A binder at this site has to satisfy three kinds of chemistry at once: a strand with backbone groups available for hydrogen bonding, a spread of aliphatic and aromatic side chains, and nearby charges of both signs. The target is a SAM-dependent MTase RsmB/NOP-type domain-containing protein from unclassified Desulfobacteraceae, and the binder is a 117-residue nanobody. Every structure and effect described here is computed rather than measured.

Target sequence: MTGPRKAKLVELQKRTILRGYDLLKVKGTMVYATCTYHPLENEAVVDYLLKNREAELLPIETGPAGEPGLTQWQKEHYDRSLQKTVRFYPHRLDSVGFFMARIGKPG

Starting nanobody: QVQLQESGGGLVQAGGSLRLSCAASGSTVSNLIMGWYRQAPGKQRELVAVISRGNTYYADSVKGRFTISRDNAKNTVYLQMDSLRPEDTAVYYCNALLGGGVSIEYWGQGTQVTVSS

Folding the sequences together gives this model.
Amino acid sequence: MTGPRKAKLVELQKRTILRGYDLLKVKGTMVYATCTYHPLENEAVVDYLLKNREAELLPIETGPAGEPGLTQWQKEHYDRSLQKTVRFYPHRLDSVGFFMARIGKPG
Amino acid sequence: QVQLQESGGGLVQAGGSLRLSCAASGSTVSNLIMGWYRQAPGKQRELVAVISRGNTYYADSVKGRFTISRDNAKNTVYLQMDSLRPEDTAVYYCNALLGGGVSIEYWGQGTQVTVSS
């Protein structure tokens, strides 16, 4: 899926992450996770939340195995705290990637 | 609501093996992102393994020693732990994420694994 359909999906994801955050109780946590690699569906969506709400990213302790989320992709710059998110790359050819962000609502 | 029940923990000598089980109810495990976390005394809870559809992920500290798997018929996720080391001593928690994108997170009660030297 490319072009206008991906842009429409990303806009839906942005609305959905804001709605999920707004329903979250103070000091609550939620997770944003996908089985895709594309930064527009992952880091960009989480960055959008951080720019529009007082959300915080919580660490996911993986040691050196996970790769931190991207803070830059092409001409886009994302919040530095996205380094607390994690990307997992498959070590098998028939697997897709995995992205996970743990999000807290500070109190 | 999704409920998760871990079992299979215990005391084992270094080099030994254990298999942890996480039985789920309230949703099918095929619809969940399932994972195992562990927390040693005085440390933060850390991710050990994740399974989602056909994808698995492992922390480097357990790669080659631990295997996560899923049995959809039994609605259960397993963590096979081989070549156990004292540093694997922790409470192991099953975790499930319901949904894609924004996910509701569920936790089990935890099961103790103790590896003696």

Numbering runs sequentially along each chain and follows no antibody scheme. At the start, the binder's CDR3 pairs with the target strand through V31 and A33, while its CDR1, CDR2 and framework cover target F88, F98 and the loop around E61. Each variant is built on the running best, and its substitutions carry forward only if it takes that place.

The first variant is I33P+N55L+E105L. Binder I33 in CDR1 rests on target F98, N55 in CDR2 grazes target S95 and V96, and E105 in CDR3 forms a salt bridge with target R102. In this model, the variant appears to leave the binder much worse at binding the target. No reliable pose emerges. Leucine cannot keep the salt bridge and proline constrains the backbone, so either could contribute.

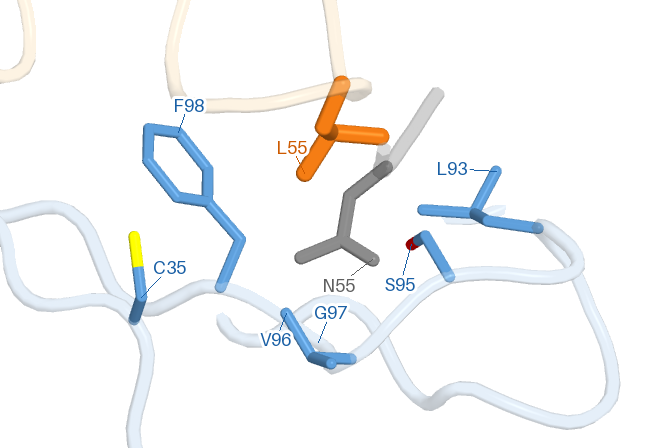
N55L near target S95, V96 and F98, with the old side chain in gray, the new one in orange and target residues in blue. Each close-up shows one of several predicted models, with close polar atoms joined by dashes; only those that persist from model to model count as bonds in the text.

In G54H+A59H+G101V, binder G54 starts with no steady contact, A59 brushes target T62 and A65, and G101 shares a backbone hydrogen bond with target A33. The combination is predicted to weaken binding. Its placement is uncertain, and although replacing two glycines may strain the loops, the cause is unresolved.

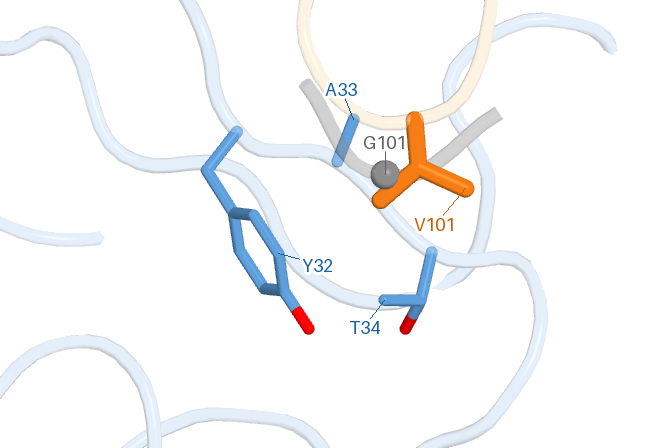
G101V beside target Y32, A33 and T34.

S52V+G100N changes two marginal contacts: CDR2 S52 with target C35, and CDR3 G100 with target A33. This binder is predicted to bind more strongly than the running best, and takes its place. V52 sits against target C35 and F98, while N100 lightly touches target A33, T34 and C35. Valine plausibly suits this nonpolar patch better than a hydroxyl does, though the pair shares the credit.

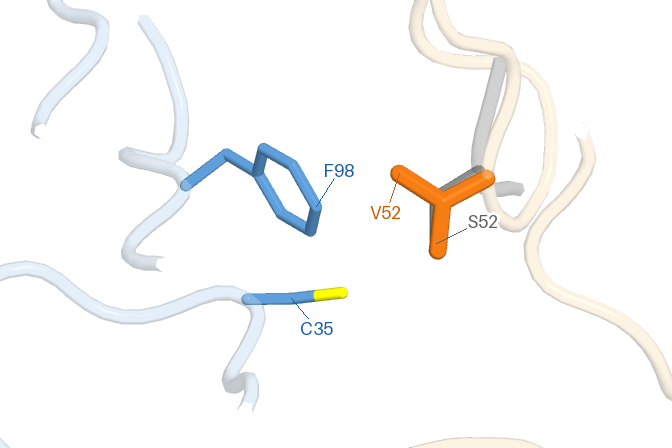
S52V with target C35 and F98.

Both positions in L97V+S103K meet target V31, binder L97 through packing and S103 through a backbone hydrogen bond. With these substitutions, the binder is expected to hold the target far more loosely. The model finds no dependable pose. The shorter valine may leave a gap, or lysine may fit poorly beside the strand.

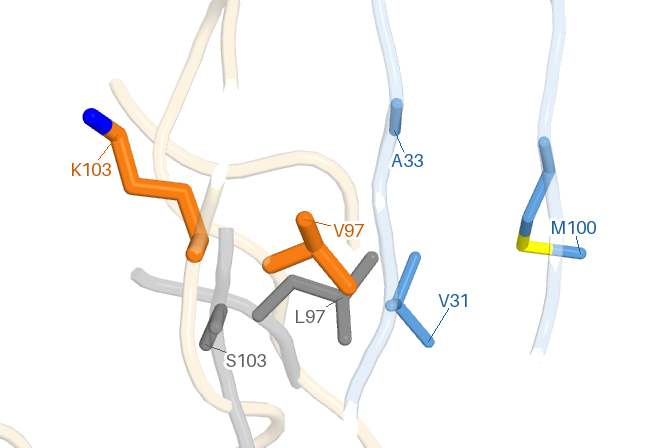
L97V+S103K with target V31, A33 and M100.

I33V+V52L+N100Y alters two binder residues lying on target F98, I33 and V52, along with the lightly engaged N100. The modelled binder appears worse at binding the target. V33 and L52 both still reach F98, and Y100 lies against target T34 and C35, but position 52 loses C35. This modest rearrangement does not clearly explain the decline.

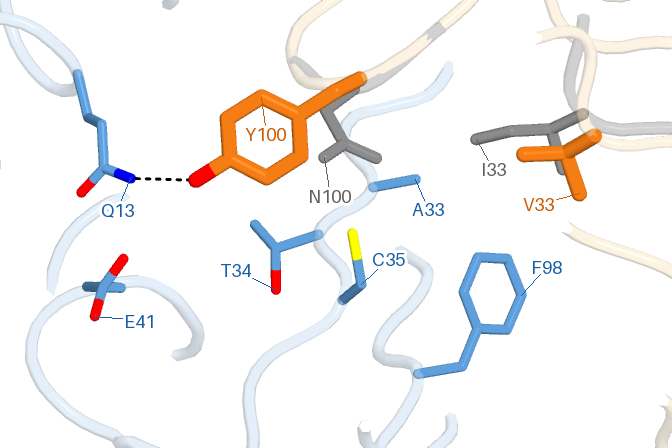
I33V+N100Y with target T34, C35 and F98.

N100I+S103D+E105R falls entirely in CDR3, where N100 skims target A33 to C35, S103 pairs with target V31, and E105 touches V31 and bridges to target R102. The variant sharply weakens predicted binding and yields no trustworthy pose. Repulsion between the new arginine and R102 is a plausible cause, but it is not isolated.

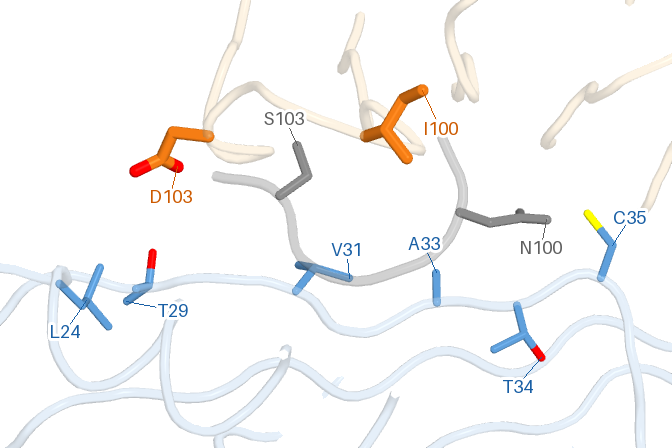
N100I+S103D laid onto the earlier design's pose, with target V31, A33, T34 and C35.

Y58W+L97Y replaces binder Y58, which just reaches target A65, and L97, which rests on target V31. This binder is computed to bind more weakly than the running best. W58 remains peripheral and Y97 adds target M100, but binder V50 loses target F98. The tyrosine hydroxyl may be unwelcome in nonpolar surroundings, though the tryptophan could also be responsible.

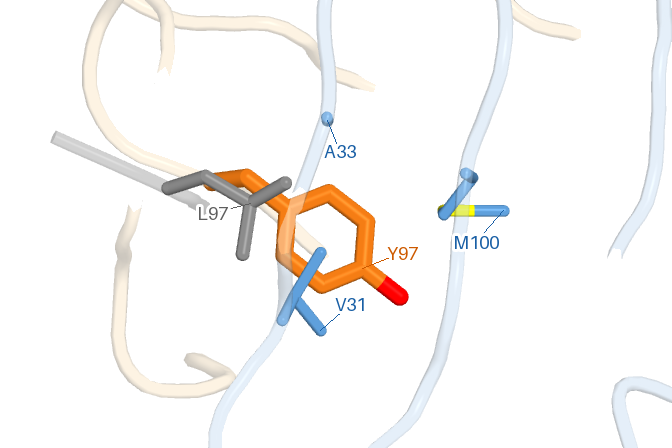
L97Y with target V31, A33 and M100.

V52I+L97A+E105Q involves binder V52 on target C35 and F98, L97 on target V31, and the E105 salt bridge to target R102. With all three in place, the predicted hold on the target is much looser. No credible pose remains. Alanine gives up nonpolar bulk and glutamine gives up the charge, and both losses may matter.

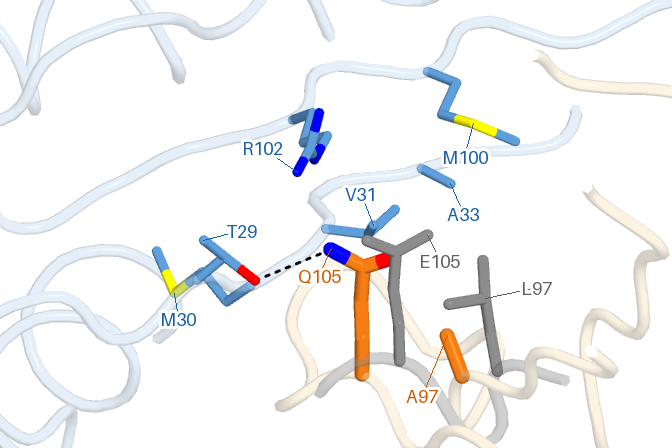
L97A+E105Q with target V31, M100 and R102.

In G101T+V102Q, the binder's glycine bonds to the backbone of target A33, and its valine nestles against target T16, I17 and M30. In this model, the pair appears to leave the binder far worse at binding. T101 keeps the bond and adds target Y32, but Q102 retains only T16. A polar amide probably makes a poor substitute for valine against isoleucine and methionine.

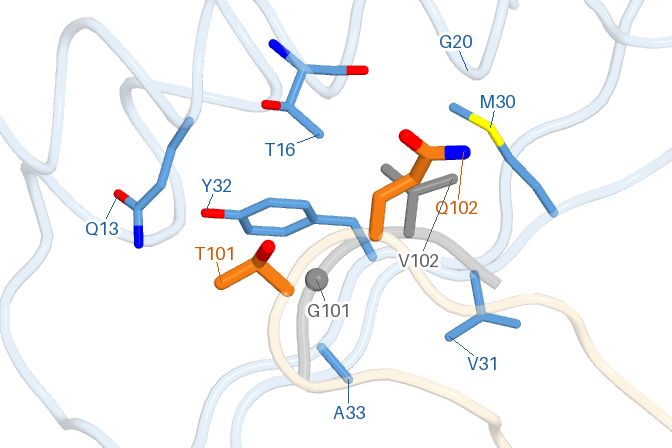
G101T+V102Q with target T16, M30, Y32 and A33.

Y57G+G101S acts on CDR2 Y57, which covers target F88 and F98 and hydrogen-bonds to the backbone of target V96, and on G101, the partner of target A33. The pair has essentially no effect on predicted binding, and the running best stays. G57 only grazes target P90, while S101 keeps the A33 bond and gains target Y32. The pose shifts, with binder L47 moving its backbone bond from target E61 to T62 and binder E46 leaving E61. These adjustments may offset the missing ring.

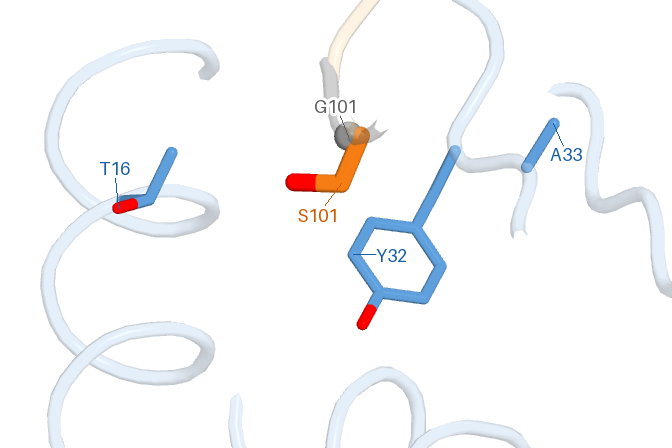
G101S with target T16, Y32 and A33.

Y57I+G101S+V102H starts from the same Y57 and G101 contacts and also replaces binder V102, seated on target T16, I17 and M30. This binder is predicted to bind far more weakly than the running best, and has no convincing pose. Since S101 is tolerated alongside G57, suspicion falls on the isoleucine or on the larger, more polar histidine.

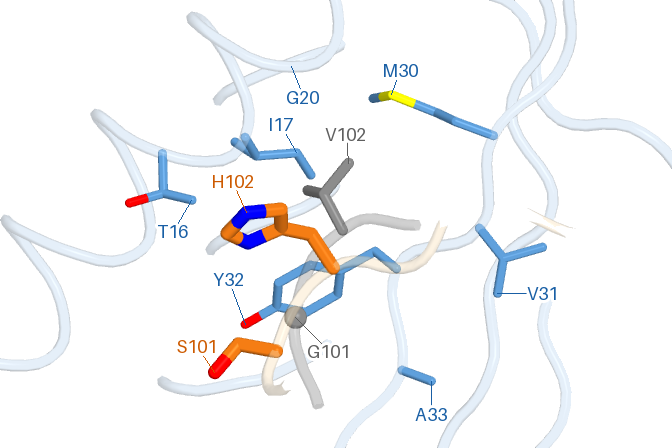
G101S+V102H laid onto the earlier design's pose, with target T16, I17, M30 and A33.

Y57M+I104Y pairs a change to the binder's ring on target F88 and F98 with one at CDR3 I104, which scarcely meets target T29. The resulting binder is expected to bind more loosely. M57 keeps both phenylalanines but lacks the bond to target V96, and Y104 reaches target L24 and M30. The contacts offer no clear explanation, since G57 also lacks that bond.

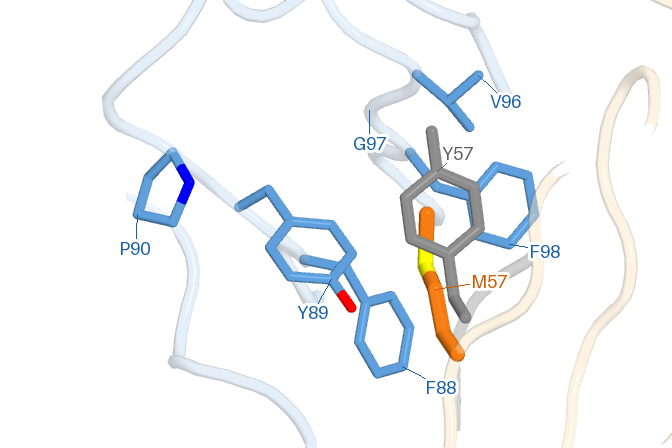
Y57M with target F88, V96 and F98.

Y57I+S103L+I104R again replaces binder Y57 on the target's phenylalanines and the peripheral I104, together with S103, which pairs with target V31. The model suggests a binder that is much worse at binding. L103 preserves the backbone bond, I57 holds only target F88, and R104 finds no steady partner. Binder L47, V50 and V52 lose target F88, F98 and C35 respectively, so the likely cost is looser packing across this face.

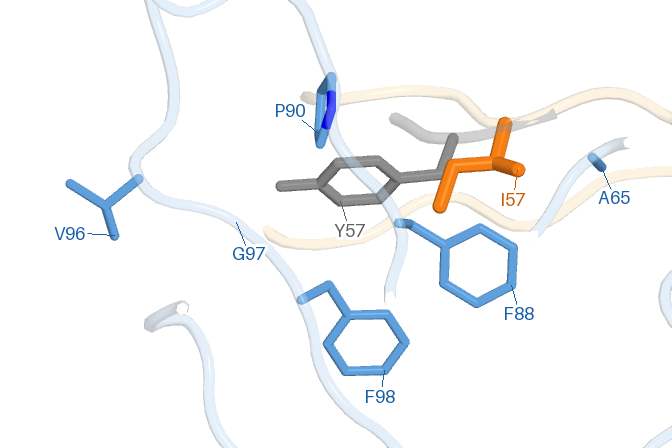
Y57I with target F88, V96 and F98.

Before N55W+L97I+G101K, binder N55 brushes target V96, L97 lies on target V31 and G101 bonds to target A33. The substitutions weaken computed binding. W55 spreads over target F88, P90, L93 and F98, I97 adds target F98 and M100, and K101 keeps its backbone bond. Binder N100 gains hydrogen bonds, while Y57 loses its bond to V96 and E46 leaves target E61. The interface looks richer, so contacts alone do not account for the result.

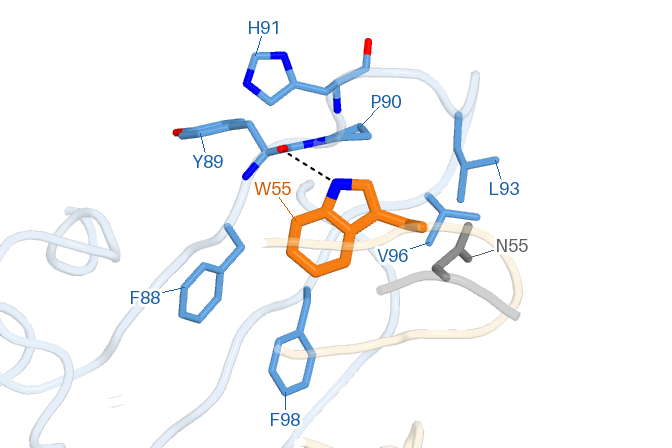
N55W with target F88, P90, L93 and F98.

V52A+Y57F+G101F changes binder V52 on target C35 and F98, Y57 on target F88, F98 and V96, and G101 at target A33. This binder is predicted to bind more strongly than the running best, and replaces it. A52 barely reaches C35, while F57 gives up the V96 bond and lies against target F88, H91 and F98. F101 keeps the A33 bond and extends to target L9, Q13, T16 and Y32, and binder L47 shifts its backbone bond to target T62. Either new ring could contribute by covering nonpolar surface.

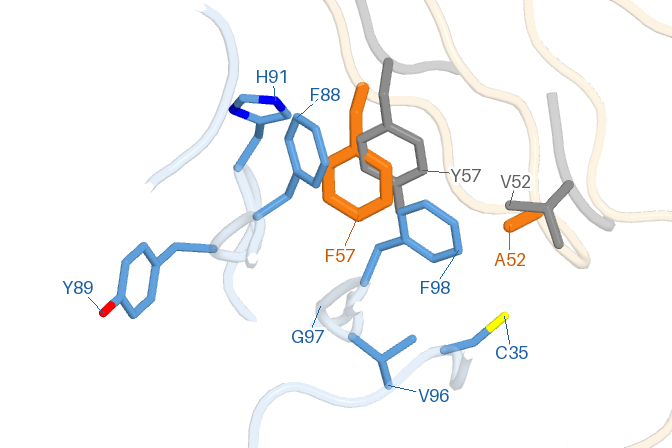
V52A+Y57F with target C35, F88, H91 and F98.

A52V+F57Y+L98H reverts binder A52, near target C35, and F57, on target F88, H91 and F98, and changes L98, which has no steady contact. With these changes, the modelled binder holds the target more loosely. V52 and Y57 recover their earlier contacts, H98 finds no partner, and binder F101 trades target T16 for T34. The reversions may be the cause, although H98 could act through the loop's shape.

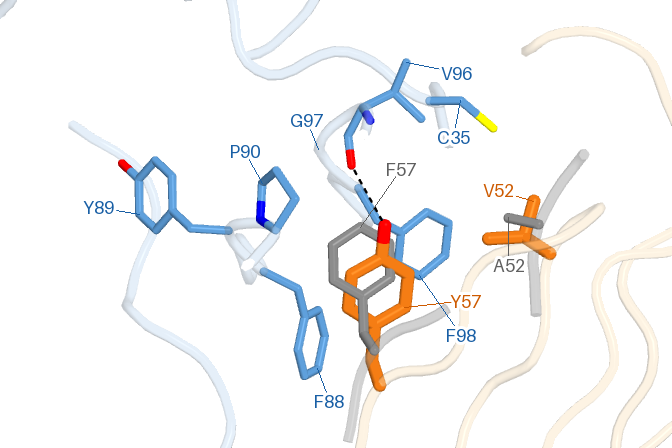
A52V+F57Y with target C35, F88, V96 and F98.

A52V+F57Y makes only the reversions, at the same sites beside target C35 and F88. In this model, the pair appears to leave the binder worse at binding. V52 regains target C35 and F98, Y57 bonds to target V96 and touches P90, and binder L47 loses target A65 and its bond to T62. The decline therefore does not require H98, and F101 alone does not reproduce the earlier gain.

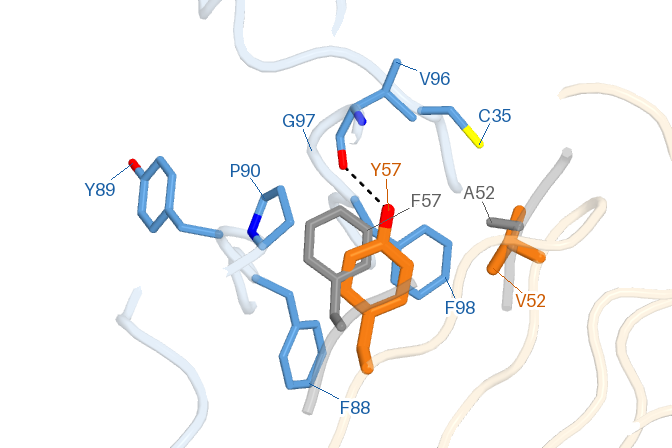
A52V+F57Y with target C35, F88, P90 and V96.

F57Y+L97F+F101G changes binder F57 on target F88, H91 and F98, L97 on target V31, and F101 on target L9, Q13, T16 and Y32. It leaves predicted binding about the same and is not kept. Y57 holds F88 and F98, G101 retains only the bond to target A33, and F97 covers target V31, A33 and M100. Broader packing at 97 may compensate for the ring lost at 101.

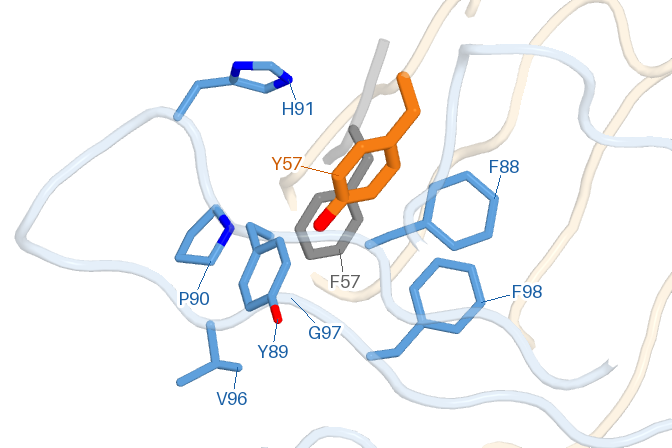
F57Y with target F88, H91 and F98.

A52V+L97F+F101G changes the same L97 and F101 contacts, along with binder A52 at the edge of target C35. This binder is predicted to bind more strongly than the running best, and succeeds it. V52 now rests on target V96 and G97, G101 keeps the A33 bond, and F97 spans target V31, A33, F98 and M100, although F57 leaves F98. Binder R45 gains a salt bridge to target E61 while approaching the like-charged R102. The variant differs from the preceding one only at 52 and 57, which suggests that V52 with F57 better complements F97.

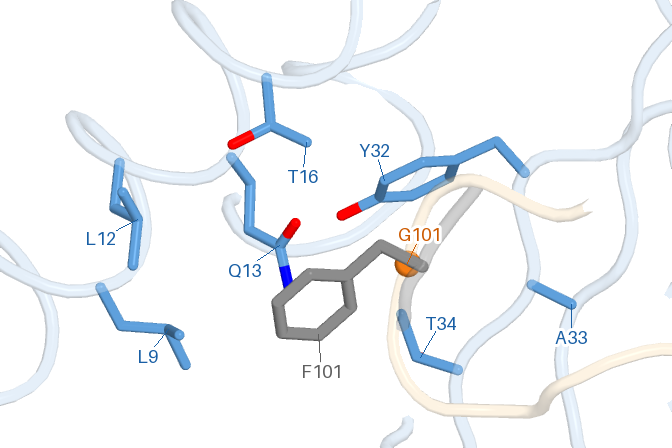
F101G with target L9, Q13, T16 and Y32.

The best design overall is this one, S52V+Y57F+L97F+G100N relative to the start. Its predicted binding is far stronger than the starting nanobody's, and its interface is modelled with confidence.

Final sequence: QVQLQESGGGLVQAGGSLRLSCAASGSTVSNLIMGWYRQAPGKQRELVAVIVRGNTFYADSVKGRFTISRDNAKNTVYLQMDSLRPEDTAVYYCNAFLGNGVSIEYWGQGTQVTVSS

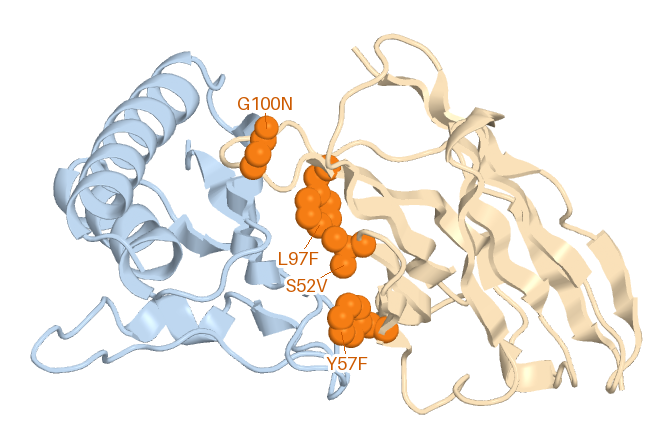
The whole final complex, with the target in pale blue, the binder in pale orange and side chains that differ from the start as orange spheres.

For this target, the predictions favor a CDR3 backbone paired along the strand, with binder G99 bonding to target C35, N100 and G101 to target A33, and S103 to target V31. Glycine suffices at binder 101, though serine and phenylalanine work in some combinations. Beside this pairing, they favor a compact nonpolar residue at binder 102 against target T16 and I17, and an acid at binder 105 facing target R102.

Across the nonpolar face, the favored combination is binder F97 over target V31, A33, F98 and M100, F57 against target F88 to P90, and V52 by target V96 and G97. Binder I33 and V50 cover target F98, while framework Y37, R45 and L47 engage target E61.

The predictions argue against shrinking binder 97, placing polar bulk at 102, removing the acid at 105, or putting charged or bulky residues at 103. Each of these appears only alongside other substitutions, so the cautions are inferences. Extra contacts are an unreliable guide, as the variants carrying W55, Y100 and Y104 all add packing and still lose predicted binding.